# A minibinder against a HigA family antidote protein

The binder covers a largely helical surface of its target, a HigA family addiction module antidote protein from Bacteroidales. Here glutamates lie beside nonpolar side chains, bordered by the target's N-terminal loop.

Target sequence: MGNLGEPFIPTHPGEIVKEELEYRGISQKSFAKVVGVSYTMLNDILNGKRPMSTEFALLMEAAIGISADLLVNMQTRYNLQMARKDQKNIDRFEKLRNICASLL

The starting design, an 87-residue minibinder with four helices: GREALLAAIKELLKKILGVVKTGDSSRADEFESLVDSFLEKVREFVAAGGEISDKITGKLSFYLNLYAVQVPEERFEKVLAKAAAVN

Modelled complex:
């Protein structure tokens, strides 16, 4: 039973925003109009297809009370986790480790 | 009944999100109190023959992950141990 706290699945900060809008009963289209962003941009961020910028995080804090610090930290953690799992980065880092291992 | 217990469980999840989303570590006692209430209601629901859905356990797990970055590791581990004991 040690799995509940161990699997830190990469969590995009957009998931908090999506959950909050659901609890408030606000559609993404209506919310996009209120905060002055395109629906496509909002939907992409909330579904993890686009990174959440610091300015967008401040906008979420102002509009729906989600800590901008929390959102920025989540985005940074998400970016690192995704970059570490990216096959291009895995190959690059393996090559680098092989080069460095041959250094005395 | 079971339906009332399930509704209470869902309402507690909403309150837990409302606290953890603020990132405010001064509200850590409030968060943990709500989690304690949630776990108690889950025990009551299961005792009444209810089965907790993966959606509900997934939401608690998500909120605990949000809490983990707001408090010292020792404090988080105590809450995690309480949640694991119910499962």
């Amino acid at each position: 039973m040690g799995n509940l706290g161990e699997p830190f699945i990469p969590t995009h900060p957009g998931e908090i925003v999506k959950e909050e809008l659901e609890y408030r009963g606000i559609s993404q289209k209506s919310f996009a109009k209120v905060v002055g962003v395109s629906y496509t941009m909002l939907n992409d961020i909330l579904n993890g297809k686009r990174p959440m910028s610091t300015e967008f995080a401040l906008l979420m804090e102002a509009a729906i009370g989600i800590s901008a610090d929390l959102l920025v930290n989540m985005q940074t953690r998400y970016n690192l986790q995704m970059a570490r799992k990216d096959q291009k980065n895995i190959d690059r880092f393996e090559k680098l480790r092989n080069i460095c291992a041959s250094l005395l | 009944g079971r339906e009332a217990l399930l509704a209470a469980i869902k309402e507690l999840l909403k309150k837990i999100l409302g606290v953890v989303k603020t990132g405010d570590s001064s509200r850590a006692d409030e968060f943990e109190s709500l989690v304690d209430s949630f776990l108690e209601k889950v025990r009551e629901f299961v005792a009444a023959g209810g089965e907790i859905s993966d959606k509900i356990t997934g939401k608690l797990s998500f909120y605990l992950n949000l809490y983990a970055v707001q408090v010292p590791e020792e404090r988080f581990e105590k809450v995690l141990a309480k949640a694991a004991a119910v499962n």

Every structure and binding effect described here is computed rather than measured.

## 1. Y63H

Problem: Is the Y63H variant a stronger binder?

Solution: No, it is predicted to be weaker, so the starting design stays. In binder helix 3, Y63 rests against target E19 and hydrogen bonds to target E19 and Y23. The shorter histidine may fall short of these partners, though the variant cannot be placed reliably on the target.

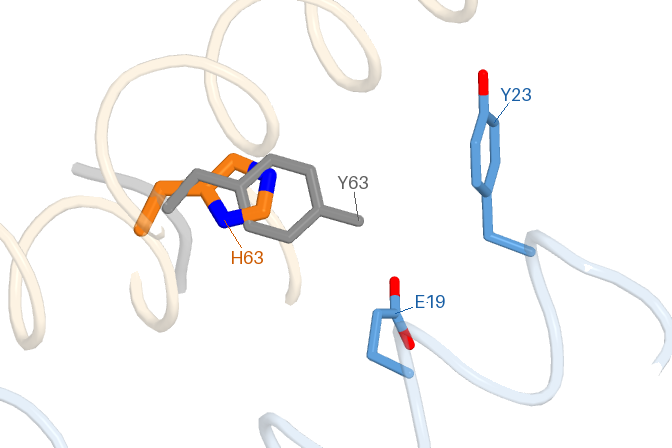
Y63H, with the old side chain in gray, the new one in orange, and target E19 and Y23 in blue. Throughout, dashed lines are the polar contacts of just the one model drawn; some don't hold up in repeat predictions, and the text doesn't count them.

## 2. F62L

Problem: Is F62L likely to harm binding?

Solution: No, a large benefit is predicted, and F62L is carried forward. In helix 3, phenylalanine lies against target T11, E15 and I16, whereas leucine meets E15, I16 and E19. Binder K59 gains packing with target E19, and binder T57 and L60 with target L4, though binder K21 loses its hydrogen bond to the backbone of target I64. A smaller nonpolar side chain may let the helix seat more closely.

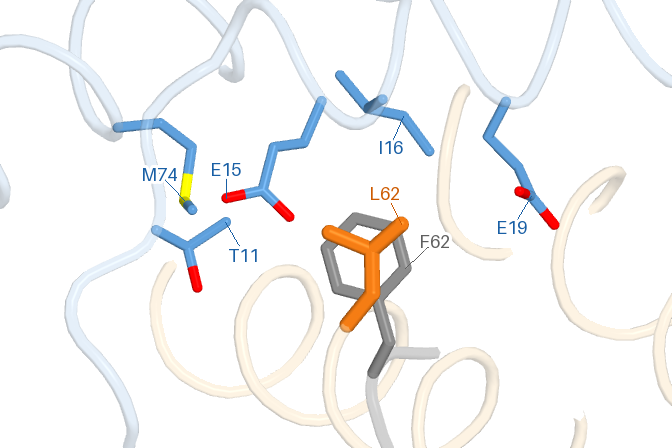
F62L beside target T11, E15, I16, E19 and M74.

## 3. A83V

Problem: Would A83V be a step backward?

Solution: No, the prediction is more like standing still, and alanine stays. In helix 4, A83 only grazes target L4 and G5. Valine sits against that leucine, but binder N87 loses target M1, perhaps an even trade.

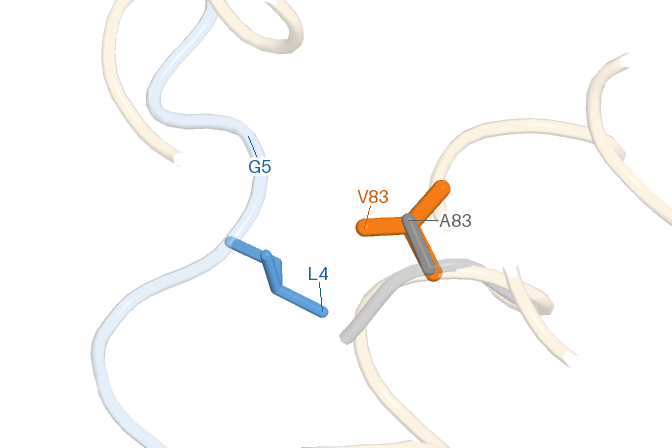
A83V beside target L4 and G5.

## 4. F38Y

Problem: A quick check on F38Y: gain, loss, or wash?

Solution: A predicted wash, so it is not kept. In helix 2, phenylalanine contacts target L4, while the more polar tyrosine finds no lasting partner. Binder V69 also loses target N73, and binder N87 loses target M1, suggesting these contacts matter little.

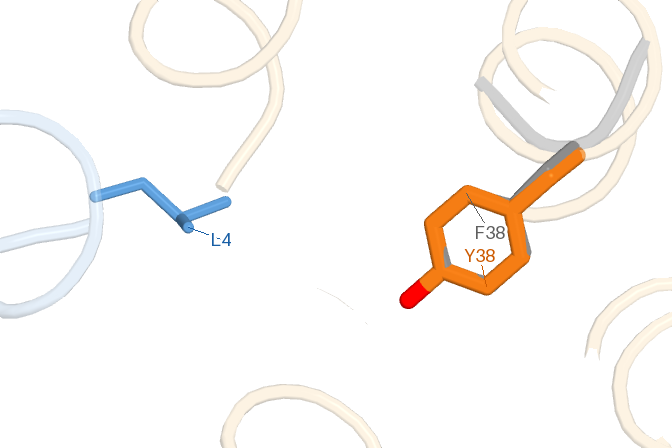
F38Y beside target L4.

## 5. T57I

Problem: Is T57I an upgrade over the best design so far?

Solution: No, it is modelled as a sideways move, and threonine stays. This helix 3 position shifts from target N3 and L4 to G2 and N3. Binder A68 picks up target F8, while binder K59 and N87 lose packing with target E19 and M1, respectively.

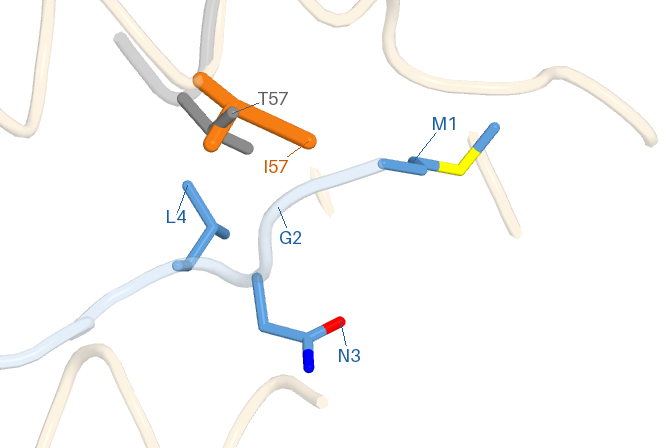
T57I beside target M1, G2, N3 and L4.

## 6. G1S

Problem: Does G1S make a stronger binder?

Solution: No, it is expected to bind about as well and is left out. Neither glycine nor serine holds on to the target from the binder's N-terminus. Binder N87 loses target M1 at no evident cost.

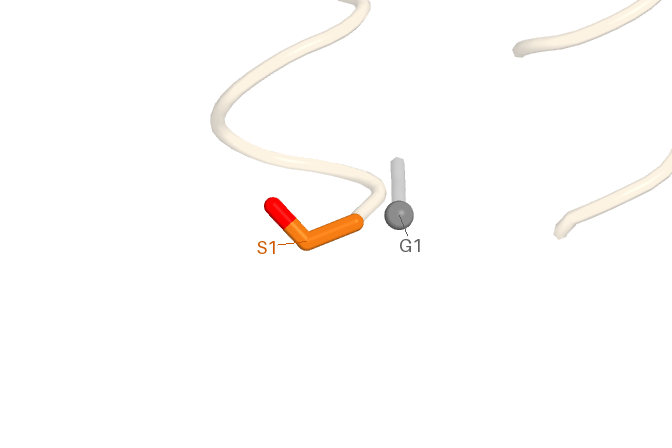
G1S, with no target residue near enough to draw.

## 7. L66K

Problem: Is L66K likely to be harmful to binding?

Solution: Yes, the predicted harm is large, and it is rejected. Binder L66, in helix 3, nestles against target I16, L70 and M74. How the variant would sit is uncertain, but lysine would probably bury an unpaired charge in this nonpolar patch.

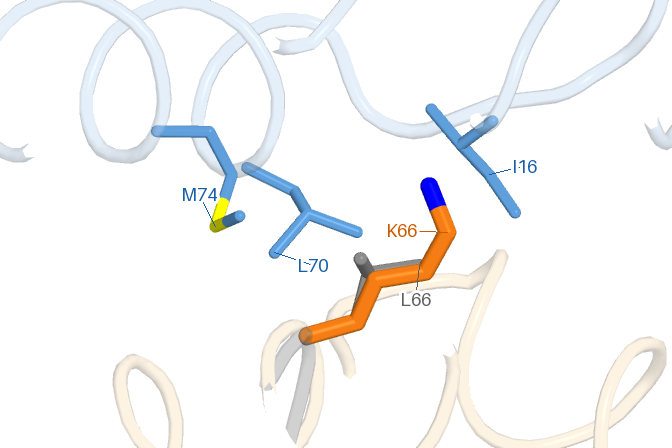
L66K laid onto the earlier design's pose, beside target I16, L70 and M74.

## 8. V46R and N87L

Problem: Would V46R with N87L set the binder back?

Solution: No, predicted binding holds about level, and neither is kept. Position 46 in helix 2 has no stable target contact either way, and the binder's last residue trades target M1 for L4. Binder T57, K59 and V69 lose packing with target L4, E19 and L70, respectively.

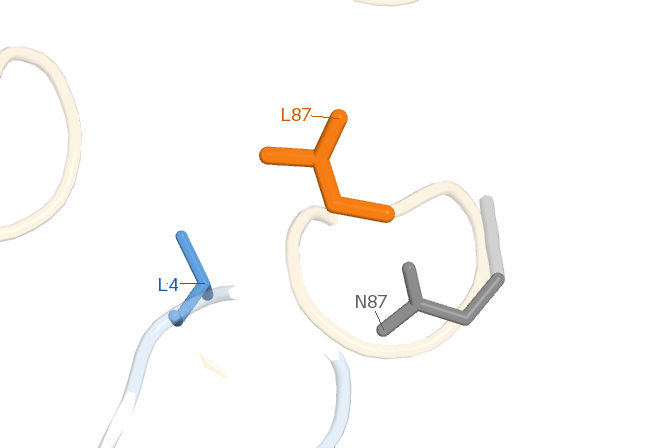
N87L beside target L4, with the old binder laid onto the new pose.

## 9. T22Q

Problem: Is T22Q a gain, a loss, or a wash?

Solution: A computed wash, so threonine stays. From helix 1 it skims target S67, and the longer glutamine only skims target G65 and S67. Binder N87 again loses target M1.

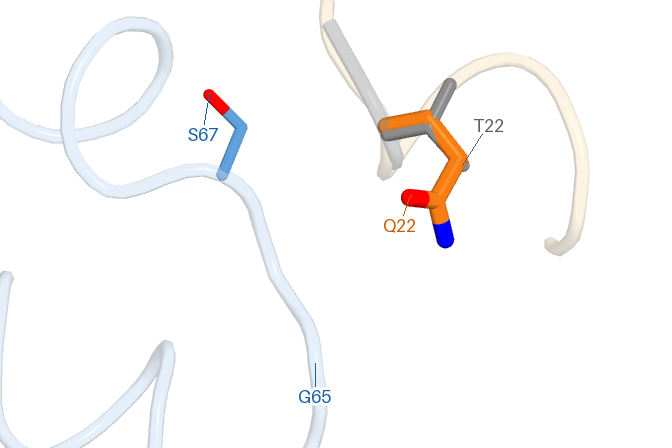
T22Q beside target G65 and S67.

## 10. L17S and L62K

Problem: Do L17S and L62K upgrade the best design so far?

Solution: No, they are a predicted downgrade, and both leucines stay. In helix 1, L17 presses against target I16, E19 and Y23, while serine merely brushes the last two. At binder position 62, lysine exchanges packing with target E15, I16 and E19 for contact with T11 and a salt bridge to E19. Binder K21 and K59 also rearrange, gaining polar contacts. Lost nonpolar packing may outweigh these gains, though neither replacement can be blamed alone.

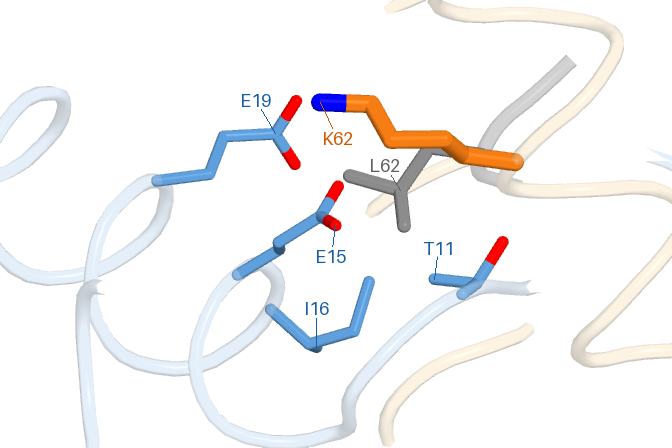
L62K beside target T11, E15, I16 and E19.

## 11. K14I and K59H

Problem: Is the variant with K14I and K59H a stronger binder?

Solution: No, it is modelled as weaker and is dropped. Position 14 in helix 1 touches target Y23 either way. In helix 3, K59 forms salt bridges with target E19 and E22, whereas histidine offers a hydrogen bond and packing to E19. Binder L17 loses target Y23, and binder N65 gains target P7. The lost salt bridges are a plausible cause, but K59H is not tested alone.

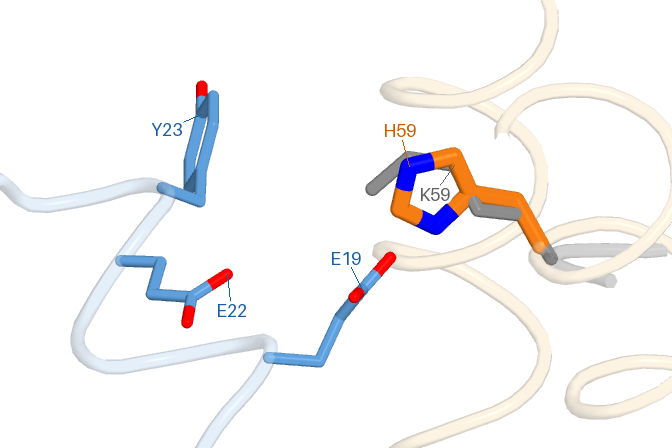
K59H beside target E19, E22 and Y23.

## 12. L66I

Problem: Is L66I likely to hurt binding?

Solution: No, it is predicted to help, and it joins F62L in the best design so far. Isoleucine meets the same target residues as leucine: I16, L70 and M74. Binder T57 loses target L4, and binder L62 loses target I16. The contacts do not explain the gain, though isoleucine's branching may fit the nonpolar patch better.

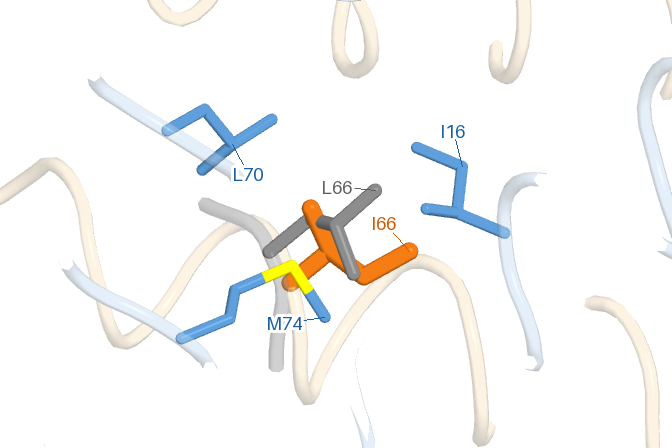
L66I beside target I16, L70 and M74.

## 13. E32D and V86E

Problem: Would E32D with V86E be a step backward?

Solution: Yes, predicted binding worsens, and neither is kept. Position 32 in helix 2 and position 86 in helix 4 have no persistent target partner before or after, so the contacts leave this result unexplained.

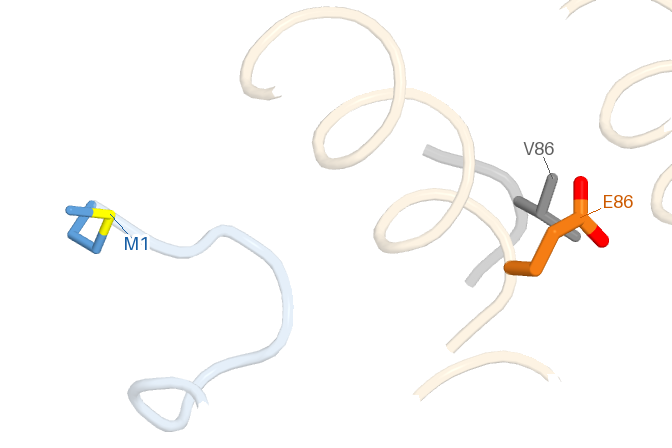
V86E with target M1.

## 14. G23F and L64H

Problem: A quick check on G23F with L64H: gain, loss, or wash?

Solution: A large predicted loss, so both are discarded. In a binder loop, G23 lightly touches target S67 and L70, while phenylalanine lies against target D69 and L70. Position 64 in helix 3 has no regular target contact either way. Losing a flexible glycine or a nonpolar leucine might disturb the binder's own fold, but their effects cannot be separated.

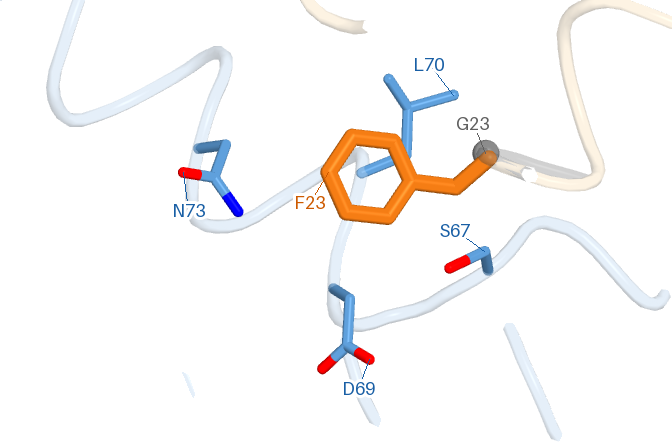
G23F beside target S67, D69, L70 and N73.

## 15. Q70F and L80H

Problem: Is Q70F with L80H an upgrade over the best design so far?

Solution: Yes, it is a predicted upgrade, and both are carried forward. Binder position 70 in helix 3 still contacts target L70, and position 80 in helix 4 still contacts target G5. Phenylalanine may suit a leucine neighbour better than polar glutamine does, but the credit belongs to the pair.

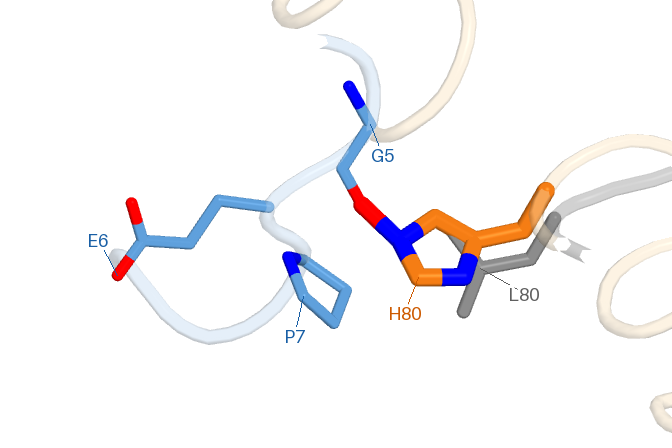
L80H beside target G5, E6 and P7.

## 16. K21I and H80E

Problem: Do K21I and H80E make a stronger binder?

Solution: No, computed binding is weaker, and both are dropped. In helix 1, K21 forms a salt bridge with target E20, despite the positive target R24 nearby. Isoleucine loses that bridge and gains target I16, keeping contact with target I66 and a backbone hydrogen bond to target S67. Binder E80 leaves target G5 and scarcely reaches G2. Either loss could contribute.

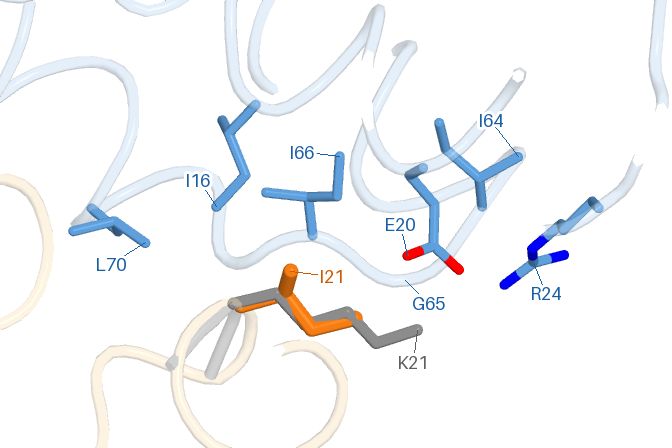
K21I beside target residues including I16, E20, R24 and I66.

## 17. K14L

Problem: Is K14L likely to be harmful to binding?

Solution: No, it is predicted to be neutral, and lysine stays. Both side chains lean on target Y23 from helix 1, suggesting that the ring needs a hydrocarbon neighbour more than a charge.

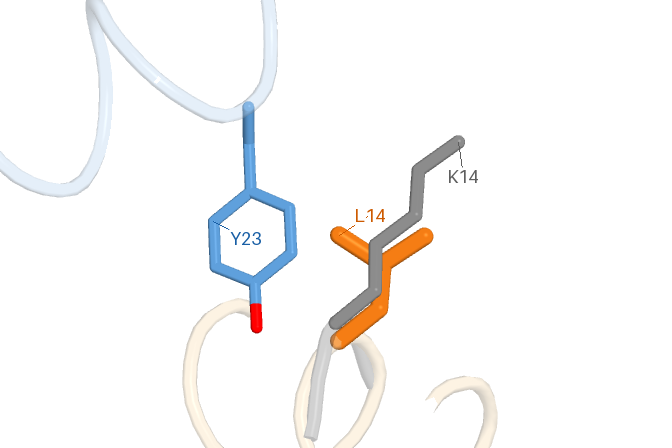
K14L beside target Y23.

## 18. N65H

Problem: Would N65H be a step backward for this binder?

Solution: No, modelled binding more or less stands still, and asparagine stays. In helix 3, N65 only brushes target I9 and T11. Histidine settles against the ring of target F8 without evident benefit.

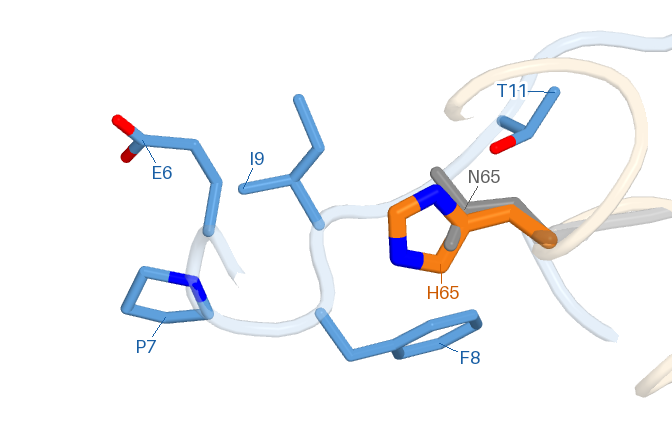
N65H beside target E6, P7, F8, I9 and T11.

## 19. N87S

Problem: Is N87S a gain, a loss, or a wash?

Solution: A predicted wash, so it is not kept. At the binder's C-terminus, asparagine now hardly touches target G2, while serine rests on target L4. This end of the binder seems tolerant of change.

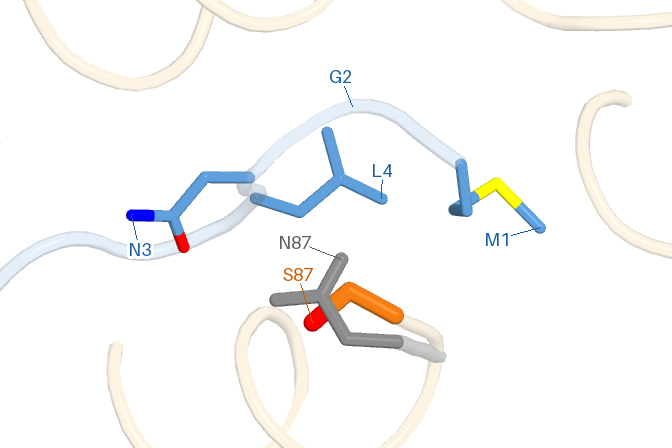
N87S beside target M1, G2, N3 and L4.

## What this target wants from a binder

The best design overall carries F62L, L66I, Q70F and L80H. It is predicted to bind far better than the start, with a confidently modelled interface.

Final sequence: GREALLAAIKELLKKILGVVKTGDSSRADEFESLVDSFLEKVREFVAAGGEISDKITGKLSLYLNIYAVFVPEERFEKVHAKAAAVN

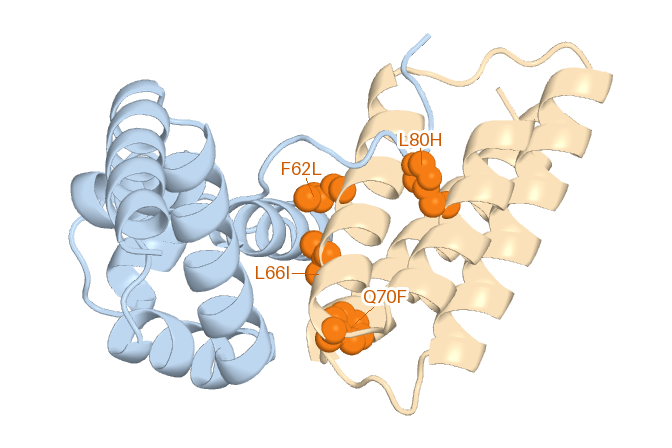
The final complex, with the target in pale blue, the binder in pale orange, and side chains that differ from the start as orange spheres.

The predictions favor a nonpolar centre on binder helix 3. At position 66, facing target I16, L70 and M74, isoleucine beats leucine, and lysine fares far worse. At position 62, leucine does far better than phenylalanine. Binder V69 and F70 extend the packing around target L70, with F70 supported only as a pair with binder H80.

Around this centre, they favor polar partners for the target's glutamates: binder K59 for target E19 and E22, binder K21 for target E20, and binder Y63 hydrogen bonding to target E19 and Y23. Binder L17 and either lysine or leucine at position 14 cover target Y23. The evidence for binder L17, K21 and K59 comes from paired replacements.

The predictions argue against putting charge in the nonpolar centre or giving up those salt bridges and hydrogen bonds. Positions without target contacts are not automatically safe to change, and reshuffling contacts with the target's N-terminal loop shows little predicted benefit by itself.